# Pairing a minibinder with a UspA domain

An arginine projects from a helix of the target, a UspA domain-containing protein from Pseudomonadota, near an exposed strand and a patch of hydrophobic side chains. A 63-residue minibinder is modelled against this site.

Target sequence: MSSPAGPVSSRAPRKFLVVIDKTPECAVALRFAARRAQHTGGRVTLMCAASLPDFQQWRGVEEIMRDEAHAEAEGLLHEAAKTVNELAGILPELVIPYGAVTDCLPQLLKADKDISILVLASATGKEGPGPLVSMFGAAVQAIPVTIVPGNFTPEQIDALA

Starting binder: NHYMKLSHPEGIEIIMDPKLMTEEDYEDALAHLEDDIEAAKKVPEFQKALKEFKEEMKRIKNQ

Structure prediction before any mutation:
Amino acid sequence: MSSPAGPVSSRAPRKFLVVIDKTPECAVALRFAARRAQHTGGRVTLMCAASLPDFQQWRGVEEIMRDEAHAEAEGLLHEAAKTVNELAGILPELVIPYGAVTDCLPQLLKADKDISILVLASATGKEGPGPLVSMFGAAVQAIPVTIVPGNFTPEQIDALA
Amino acid sequence: NHYMKLSHPEGIEIIMDPKLMTEEDYEDALAHLEDDIEAAKKVPEFQKALKEFKEEMKRIKNQ
């Protein structure tokens, strides 16, 4: 039996958004968001955009390519969801939109107003801050963006989240 | 470009652009920002930076 909740706050529940990709810093963002959600009683949404390669524009194979992109995104999200559940005991929401991540993220934020914070991690090497911080680190979104250094250890993340 | 950045001494950054938000969304985000960085409140340098950040955000929003 869940306990009844009394009136406590007028603010919306916190939901942390993580964009899942194949970069090494993604693991840092994922862990940080899981810990933040754990500590605040919040939720986690994981988004991985399913996009077609630029050179895959042949008619008649588009549905097969879309199915393959979806399956790849689904695999990444399932591994990330396992991590969130192991870290925080949370079942995250999983979202697989089609298209470029730069289009998908603003569309998700419009569709899900419960998302209150975007969590990114930055690459710390000489090649720059990584693709997600390059795309979204200039605060072009209607919600706050938290950027975690991608070289944080799990211990550092746990201490600061 | 009128975005604001709150920097933790350990390197975590929080970025917000009040010009991209409605006034209501902005006030709600400020309230959530205090709650959402609760673990970081244990760092006194961050508390000072947060206060200065909130004061500057209000100044920019009122321009």

All structures and effects on binding described here come from computational prediction, and none has been measured.

At the start, the binder's Glu13 and Ile15 form backbone hydrogen bonds with the target's Ile147 and Val145, while its first helix faces the target's Arg11, Arg14 and Arg36. Each round mutates the incumbent, the best design so far. Mutated residues always belong to the binder, and the partners they touch belong to the target.

## The acidic helix and the neighboring strand

What happens on changing tyrosine 3 to isoleucine and aspartate 36 to serine? Tyr3 rests against Ala138 and Ala139, and Asp36 forms salt bridges with Arg14 and Arg36. Affinity is expected to stay about the same, so the starting design remains the incumbent. Ile3 meets Val140, and Ser36 loses both bridges. A new bridge from the binder's Asp28 to Arg14 may compensate.

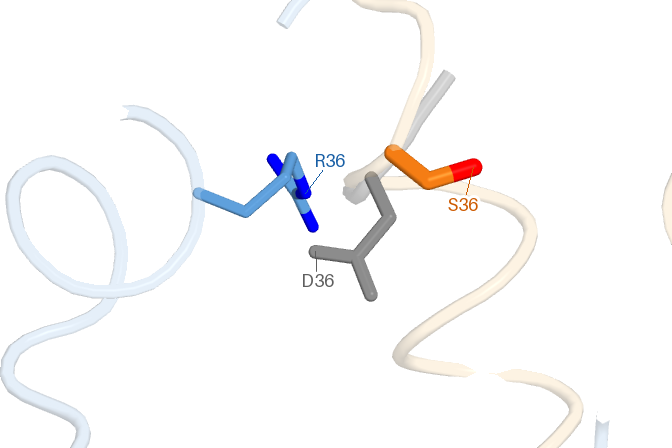
Aspartate 36 to serine near target Arg36, with the old binder overlaid on the new pose, the old side chain gray, the new one orange and the target blue. Throughout, dashed lines are the polar contacts of just the one model drawn; the text counts only contacts that most of the models share.

How does the binder take glutamate 10 to aspartate, against Leu160, and glutamate 13 to leucine, opposite Ile147? The pair is expected to reduce affinity. Both the Leu160 contact and the backbone bond to Ile147 survive, leaving the loss unexplained.

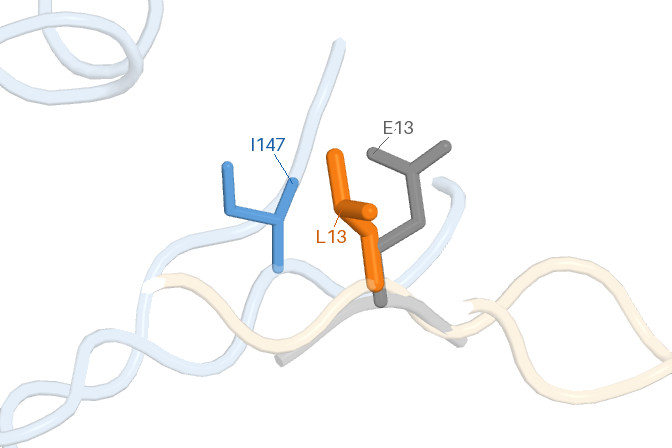
Glutamate 13 to leucine beside target Ile147.

What about isoleucine 14 to asparagine, methionine 16 to leucine and histidine 32 to asparagine? Ile14 grazes the target strand, Met16 touches Pro144, and His32 lies against Arg11 and Arg14. Predicted affinity falls. Asn14 hydrogen bonds to Thr146 and Leu16 keeps Pro144, but Asn32 trades both arginines for Ile117, a loss the new bond may not repay.

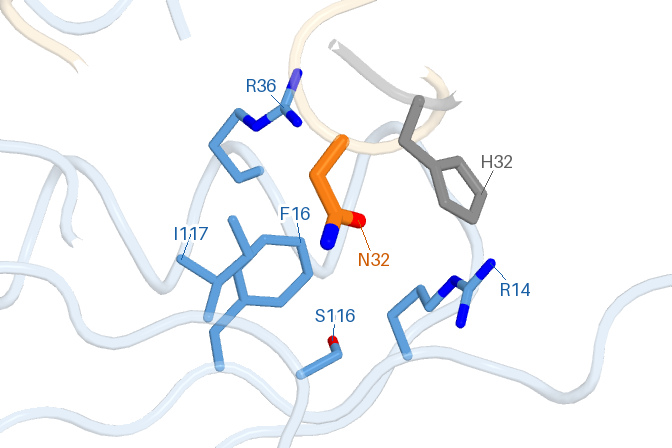
Histidine 32 to asparagine near target Arg14, Ser116 and Ile117, with the old binder overlaid.

What follows from glutamate 10 to lysine, methionine 21 to histidine and alanine 31 to arginine? The originals touch Leu160, Ala142 and, faintly, Arg11. These mutations are expected to reduce affinity. The binder shifts, and His21 bonds to the Gln141 backbone. Extra positive charge may be unwelcome at an arginine-rich site.

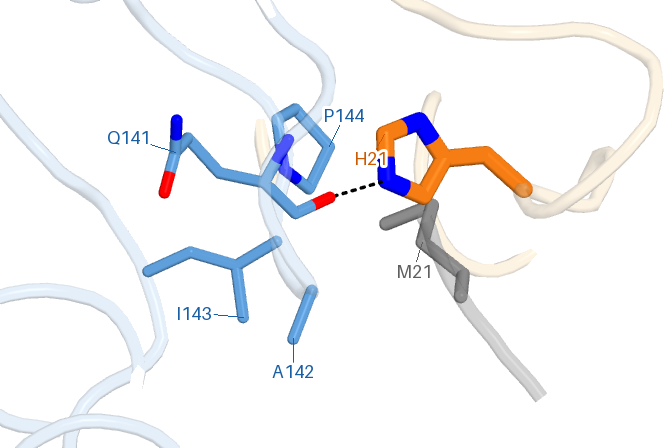
Methionine 21 to histidine near target Gln141, Ala142 and Ile143, with the old binder overlaid.

What comes of isoleucine 12 to glutamine with methionine 21 to phenylalanine? Ile12 nestles among Phe32, Phe152 and Leu160, while Met21 meets Ala142. A large drop in affinity is expected, and the binder cannot be placed reliably. A polar amide probably suits that oily patch poorly, although Phe21 may share the blame.

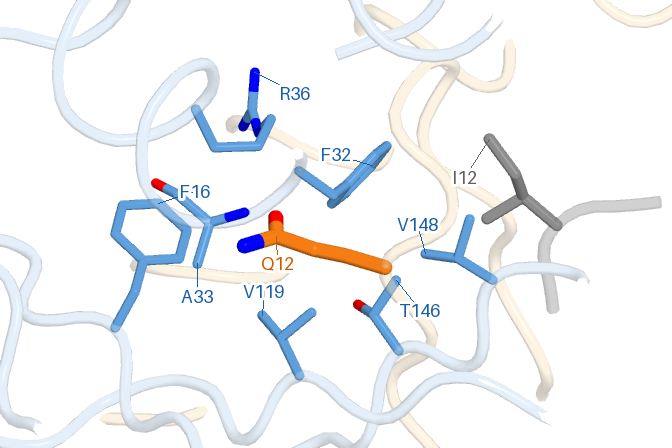
Isoleucine 12 to glutamine, laid onto the earlier pose near target Phe32, Thr146 and Val148.

## The loops around the paired strands

How do aspartate 17 to asparagine and lysine 42 to glycine fare? Both lie in loops, where Asp17 brushes Ala139 and Lys42 has no lasting partner. Together they are expected to enhance affinity, and both pass into the new incumbent. Neither gains a contact, and the binder's Ile15 leaves Gly137, so the contacts offer no explanation.

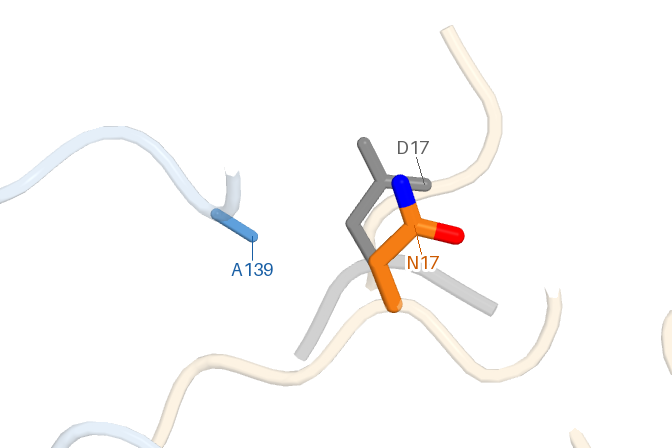
Aspartate 17 to asparagine beside target Ala139.

What is the effect of asparagine 17 to glycine, near Ala139, plus alanine 39 to leucine, on the helix against Leu160? The combination is expected to reduce affinity. Gly17 makes a backbone bond with Val140 and Leu39 keeps Leu160, but the binder's Tyr3 and Ile15 both lose Ala139. The rearrangement may cost more than it returns.

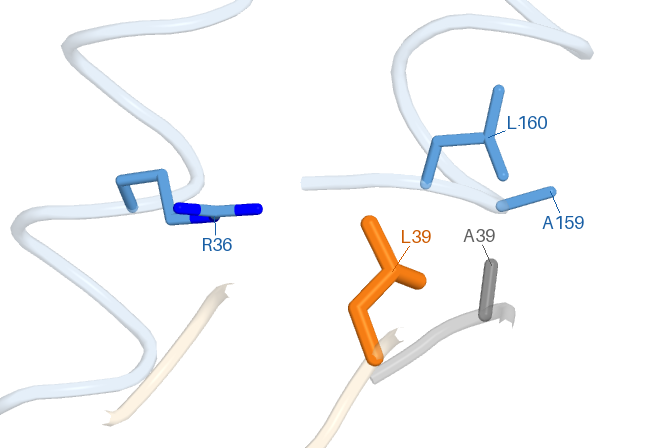
Alanine 39 to leucine near target Arg36, Ala159 and Leu160.

Where do isoleucine 15 to proline and aspartate 35 to glutamate lead? Ile15 pairs with Val145, and Asp35 has a backbone hydrogen bond to Arg36. Expected affinity falls steeply, and no dependable binding arrangement emerges. Proline lacks the amide hydrogen used in strand pairing, making it the likelier cause.

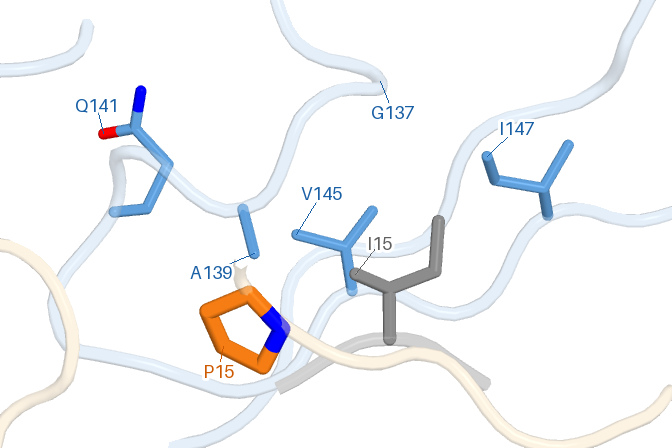
Isoleucine 15 to proline, laid onto the earlier pose near target Ala139, Val145 and Ile147.

What results from glutamate 13 to glycine, in the strand paired with Ile147, and asparagine 17 to arginine, at the edge of Ala139? They are expected to reduce affinity greatly, leaving the binder's position uncertain. Glycine may loosen the strand, and arginine may crowd the adjoining loop.

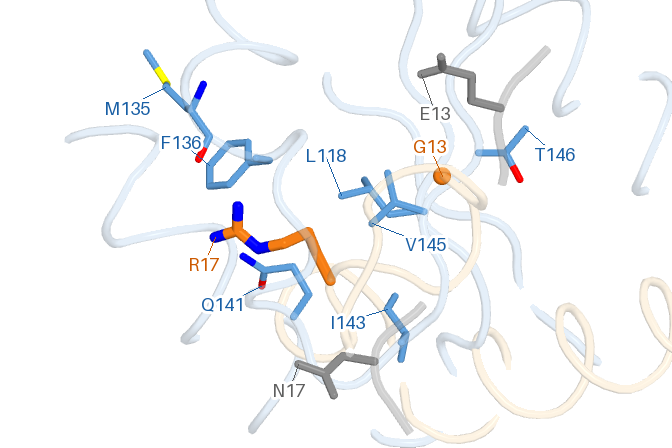
Glutamate 13 to glycine and asparagine 17 to arginine, laid onto the earlier pose near target Phe136, Gln141 and Thr146.

How does the design respond to glutamate 13 to histidine, aspartate 36 to asparagine and isoleucine 60 to lysine? Glu13 pairs with Ile147, Asp36 bridges to Arg36, and Ile60 has no steady partner. Weaker binding is predicted. His13 retains the backbone bond, but neutral Asn36 only skims Arg36, so the missing charge pair is a plausible cause.

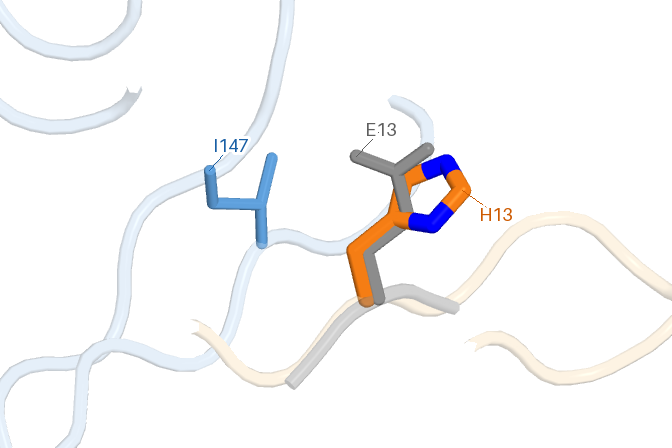
Glutamate 13 to histidine beside target Ile147.

What of tyrosine 3 to isoleucine, against Ala139, with lysine 61 to valine, off the interface on the second helix? Expected affinity is essentially unchanged, and neither mutation is kept. Ile3 settles against Ala138, apparently exchanging one small hydrophobic contact for another.

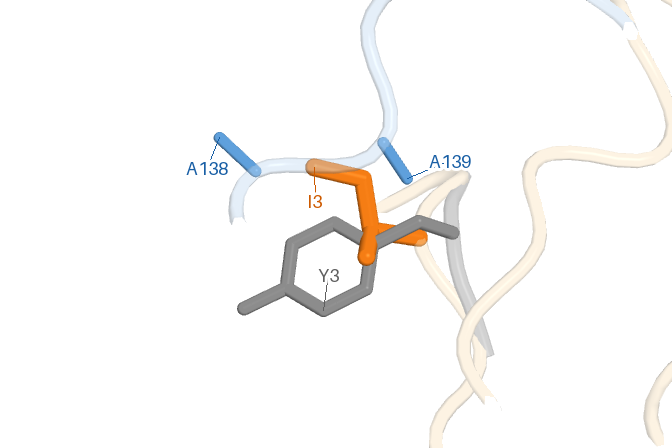
Tyrosine 3 to isoleucine beside target Ala138 and Ala139.

What happens with isoleucine 15 to methionine and aspartate 35 to glutamate? Ile15 touches Ala139 and pairs with Val145, while Asp35 bonds to Arg36. Predicted affinity holds level, and the incumbent stays. Met15 preserves the strand bond, and Glu35 adds a salt bridge to Arg11. Tolerance of Glu35 here strengthens the case against the earlier proline.

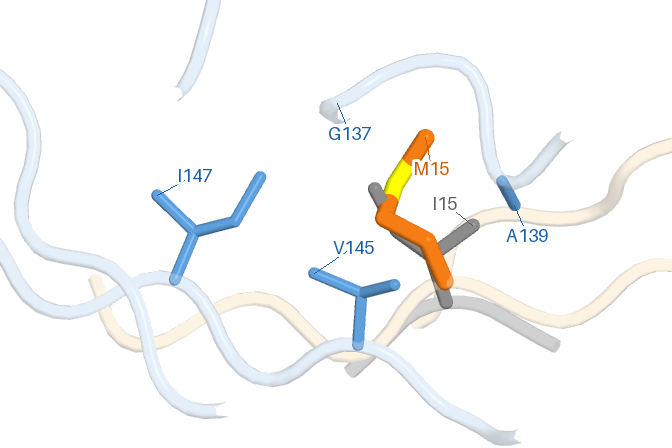
Isoleucine 15 to methionine near target Ala139, Val145 and Ile147.

How do glycine 11 to isoleucine and alanine 29 to isoleucine play out? Gly11 sits in a loop just touching Ile147 and Pro149, and Ala29 faces Pro144 from the helix. The pair is expected to reduce affinity sharply, and the complex has no trustworthy model. Either position may lack room for a branched side chain.

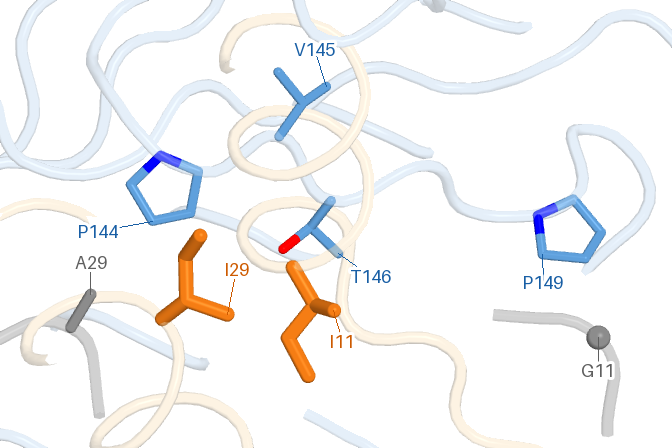
Glycine 11 to isoleucine and alanine 29 to isoleucine, laid onto the earlier pose near target Pro144 and Pro149.

And glutamate 13 to glycine, isoleucine 14 to proline and alanine 29 to lysine? The first two run along the target's Val145 to Ile147, and Ala29 abuts Pro144. Far weaker binding is expected, with no reliable placement. Glycine and proline could unravel the strand, while lysine may not fit the alanine's space.

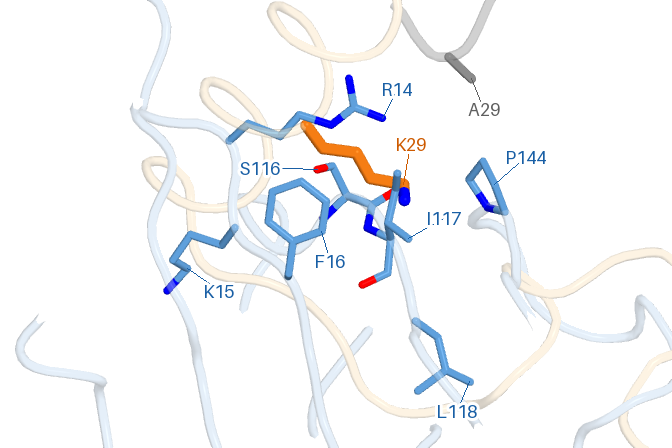
Alanine 29 to lysine, laid onto the earlier pose near target Arg14, Ser116 and Pro144.

## The arginine face and its surroundings

What comes of tyrosine 3 to isoleucine, at Ala139, together with aspartate 36 to glutamate, at the salt bridge to Arg36? This round is expected to enhance affinity greatly, and the variant becomes the incumbent. Ile3 covers Ala138 and Ala139, Glu36 keeps the bridge, and the binder's His32 and Asp35 gain Pro144 and Thr40, respectively. Better packing around an intact charge pair may explain it, though neither mutation is tested alone.

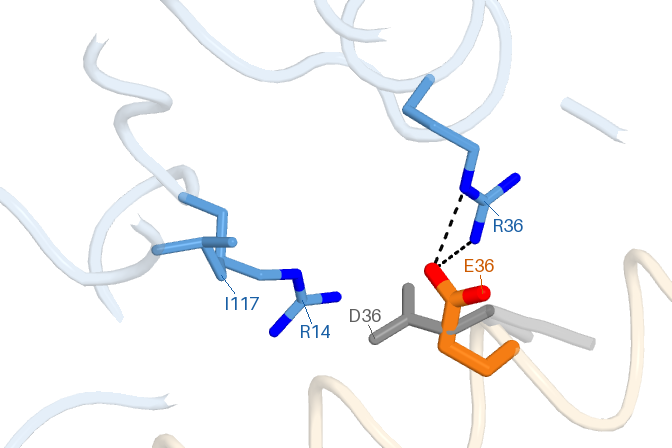
Aspartate 36 to glutamate near target Arg14, Arg36 and Ile117.

What about glutamate 10 to aspartate, alanine 31 to leucine and glutamate 36 to asparagine? Glu10 touches Leu160, Ala31 touches Arg14, and Glu36 bridges to Arg36. A large loss of affinity is predicted. Asp10 and Leu31 keep their partners, but Asn36 gives up the bridge. That probably matters, although Asp10 also appears in an earlier losing variant.

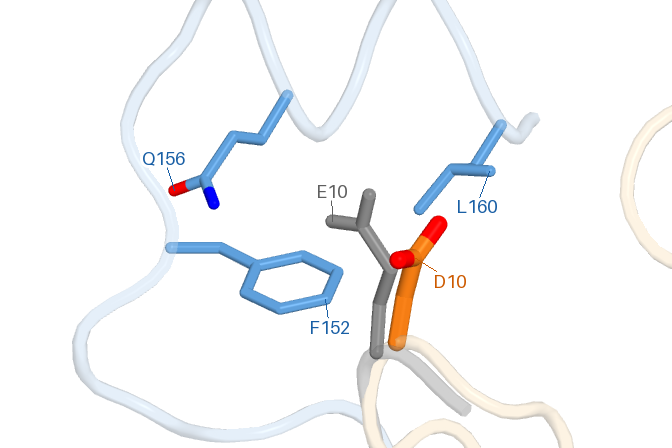
Glutamate 10 to aspartate near target Phe152, Gln156 and Leu160.

How does the binder fare with isoleucine 15 to methionine, aspartate 25 to glutamine and glutamate 36 to aspartate? Ile15 contacts Gly137, Ala139 and Ile147, Asp25 grazes Ala142, and Glu36 pairs with Arg36. The trio is expected to enhance affinity and is carried forward. Met15 lies over Gly137 and Ala138, still bonded to Val145, and Asp36 holds the bridge. The binder's Ile12 moves from Phe152 and Leu160 to Thr146 and Val148, perhaps fitting the strand more closely.

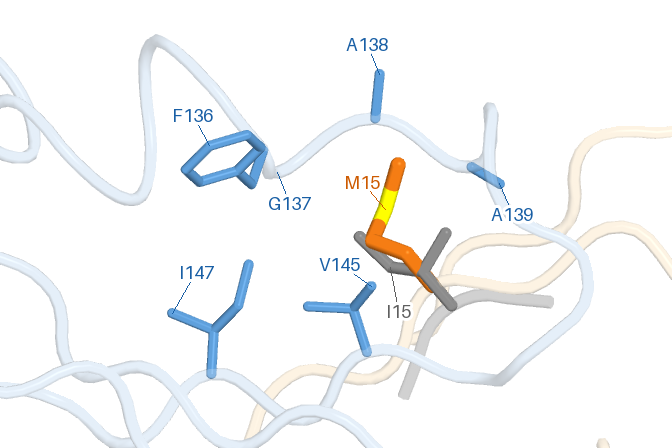
Isoleucine 15 to methionine near target Gly137, Ala138 and Val145.

What follows from aspartate 28 to glutamine and histidine 32 to tryptophan? Asp28 leans on Arg14 and Ser116, while His32 hydrogen bonds to both and touches Phe16 and Ile117. The mutations are expected to reduce affinity severely. Gln28 loses both partners, and Trp32 bonds to the Ala12 backbone but forfeits Phe16, Ile117 and the Ser116 bond. The larger ring may not fit, and removing an acid beside Arg14 could add to the cost.

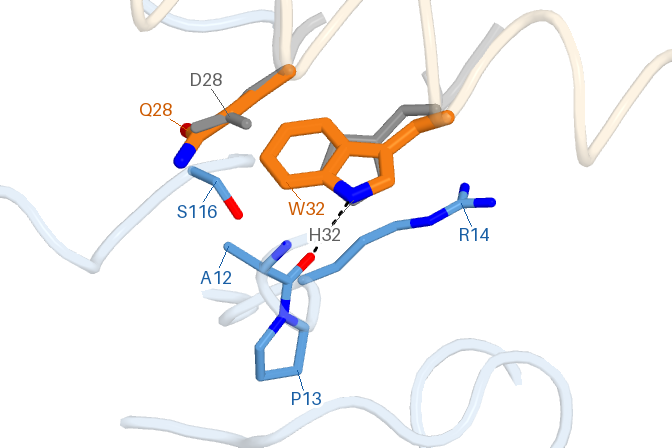
Histidine 32 to tryptophan and aspartate 28 to glutamine near target Ala12, Arg14 and Ser116, with the old binder overlaid.

Where do glycine 11 to phenylalanine, aspartate 36 to glutamine and alanine 40 to isoleucine lead? Gly11 skims Pro149, Phe152 and Leu160, Asp36 bridges to Arg36, and Ala40 brushes Leu160. Predicted affinity plunges, and the binder finds no convincing position. Added bulk and the lost charge could both contribute.

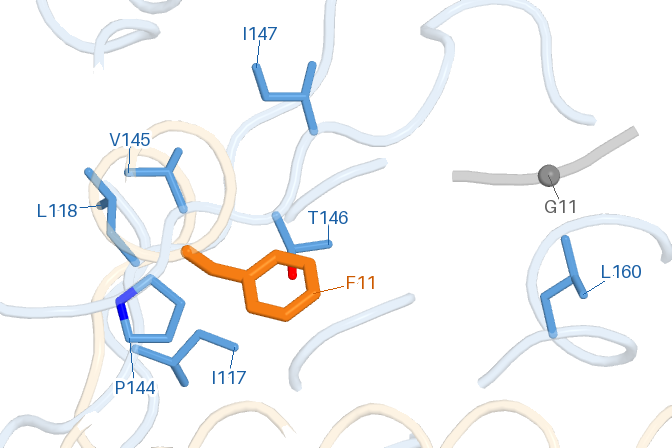
Glycine 11 to phenylalanine, laid onto the earlier pose near target Thr146, Ile147 and Leu160.

## The interface as a whole

The best design comes from round 17 and is expected to bind far more strongly than the start. It carries Ile3, Met15, Asn17, Gln25 and Gly42, with aspartate back at position 36.

Final binder: NHIMKLSHPEGIEIMMNPKLMTEEQYEDALAHLEDDIEAAKGVPEFQKALKEFKEEMKRIKNQ

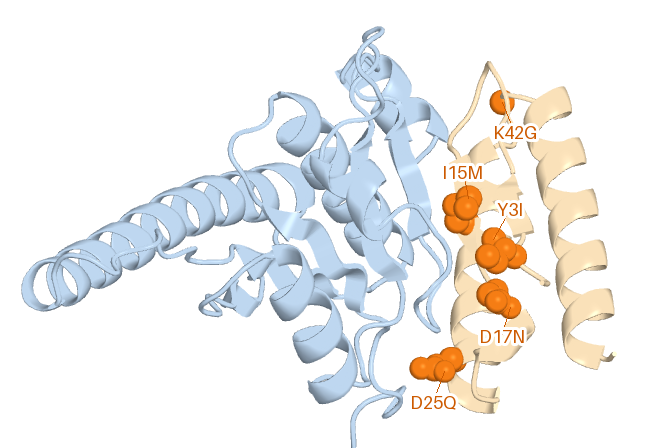
The final complex, with the target pale blue, the binder pale orange and side chains that differ from the start as orange spheres.

What does this target want from a binder? The predictions favor a strand whose positions 13 and 15 pair with the target's Ile147 and Val145, with isoleucine or methionine at 15. They also favor a hydrophobic Ile12 against the target's Phe32, and Met16 and a small Ala29 against its Pro144.

On the binder's helix, the preferred arrangement has Asp28 and His32 beside the target's Arg14 and Ser116, an acid at 35, and aspartate or glutamate at 36 facing the target's Arg36. Variants with a neutral residue at 36 at best break even.

The predictions disfavor proline or glycine in the binder's strand, a polar residue at 12, bulk at 11, 29 or 32, and added positive charge near the target's arginines. Each warning rests on mutations made in combination, so the share of any single position remains an inference.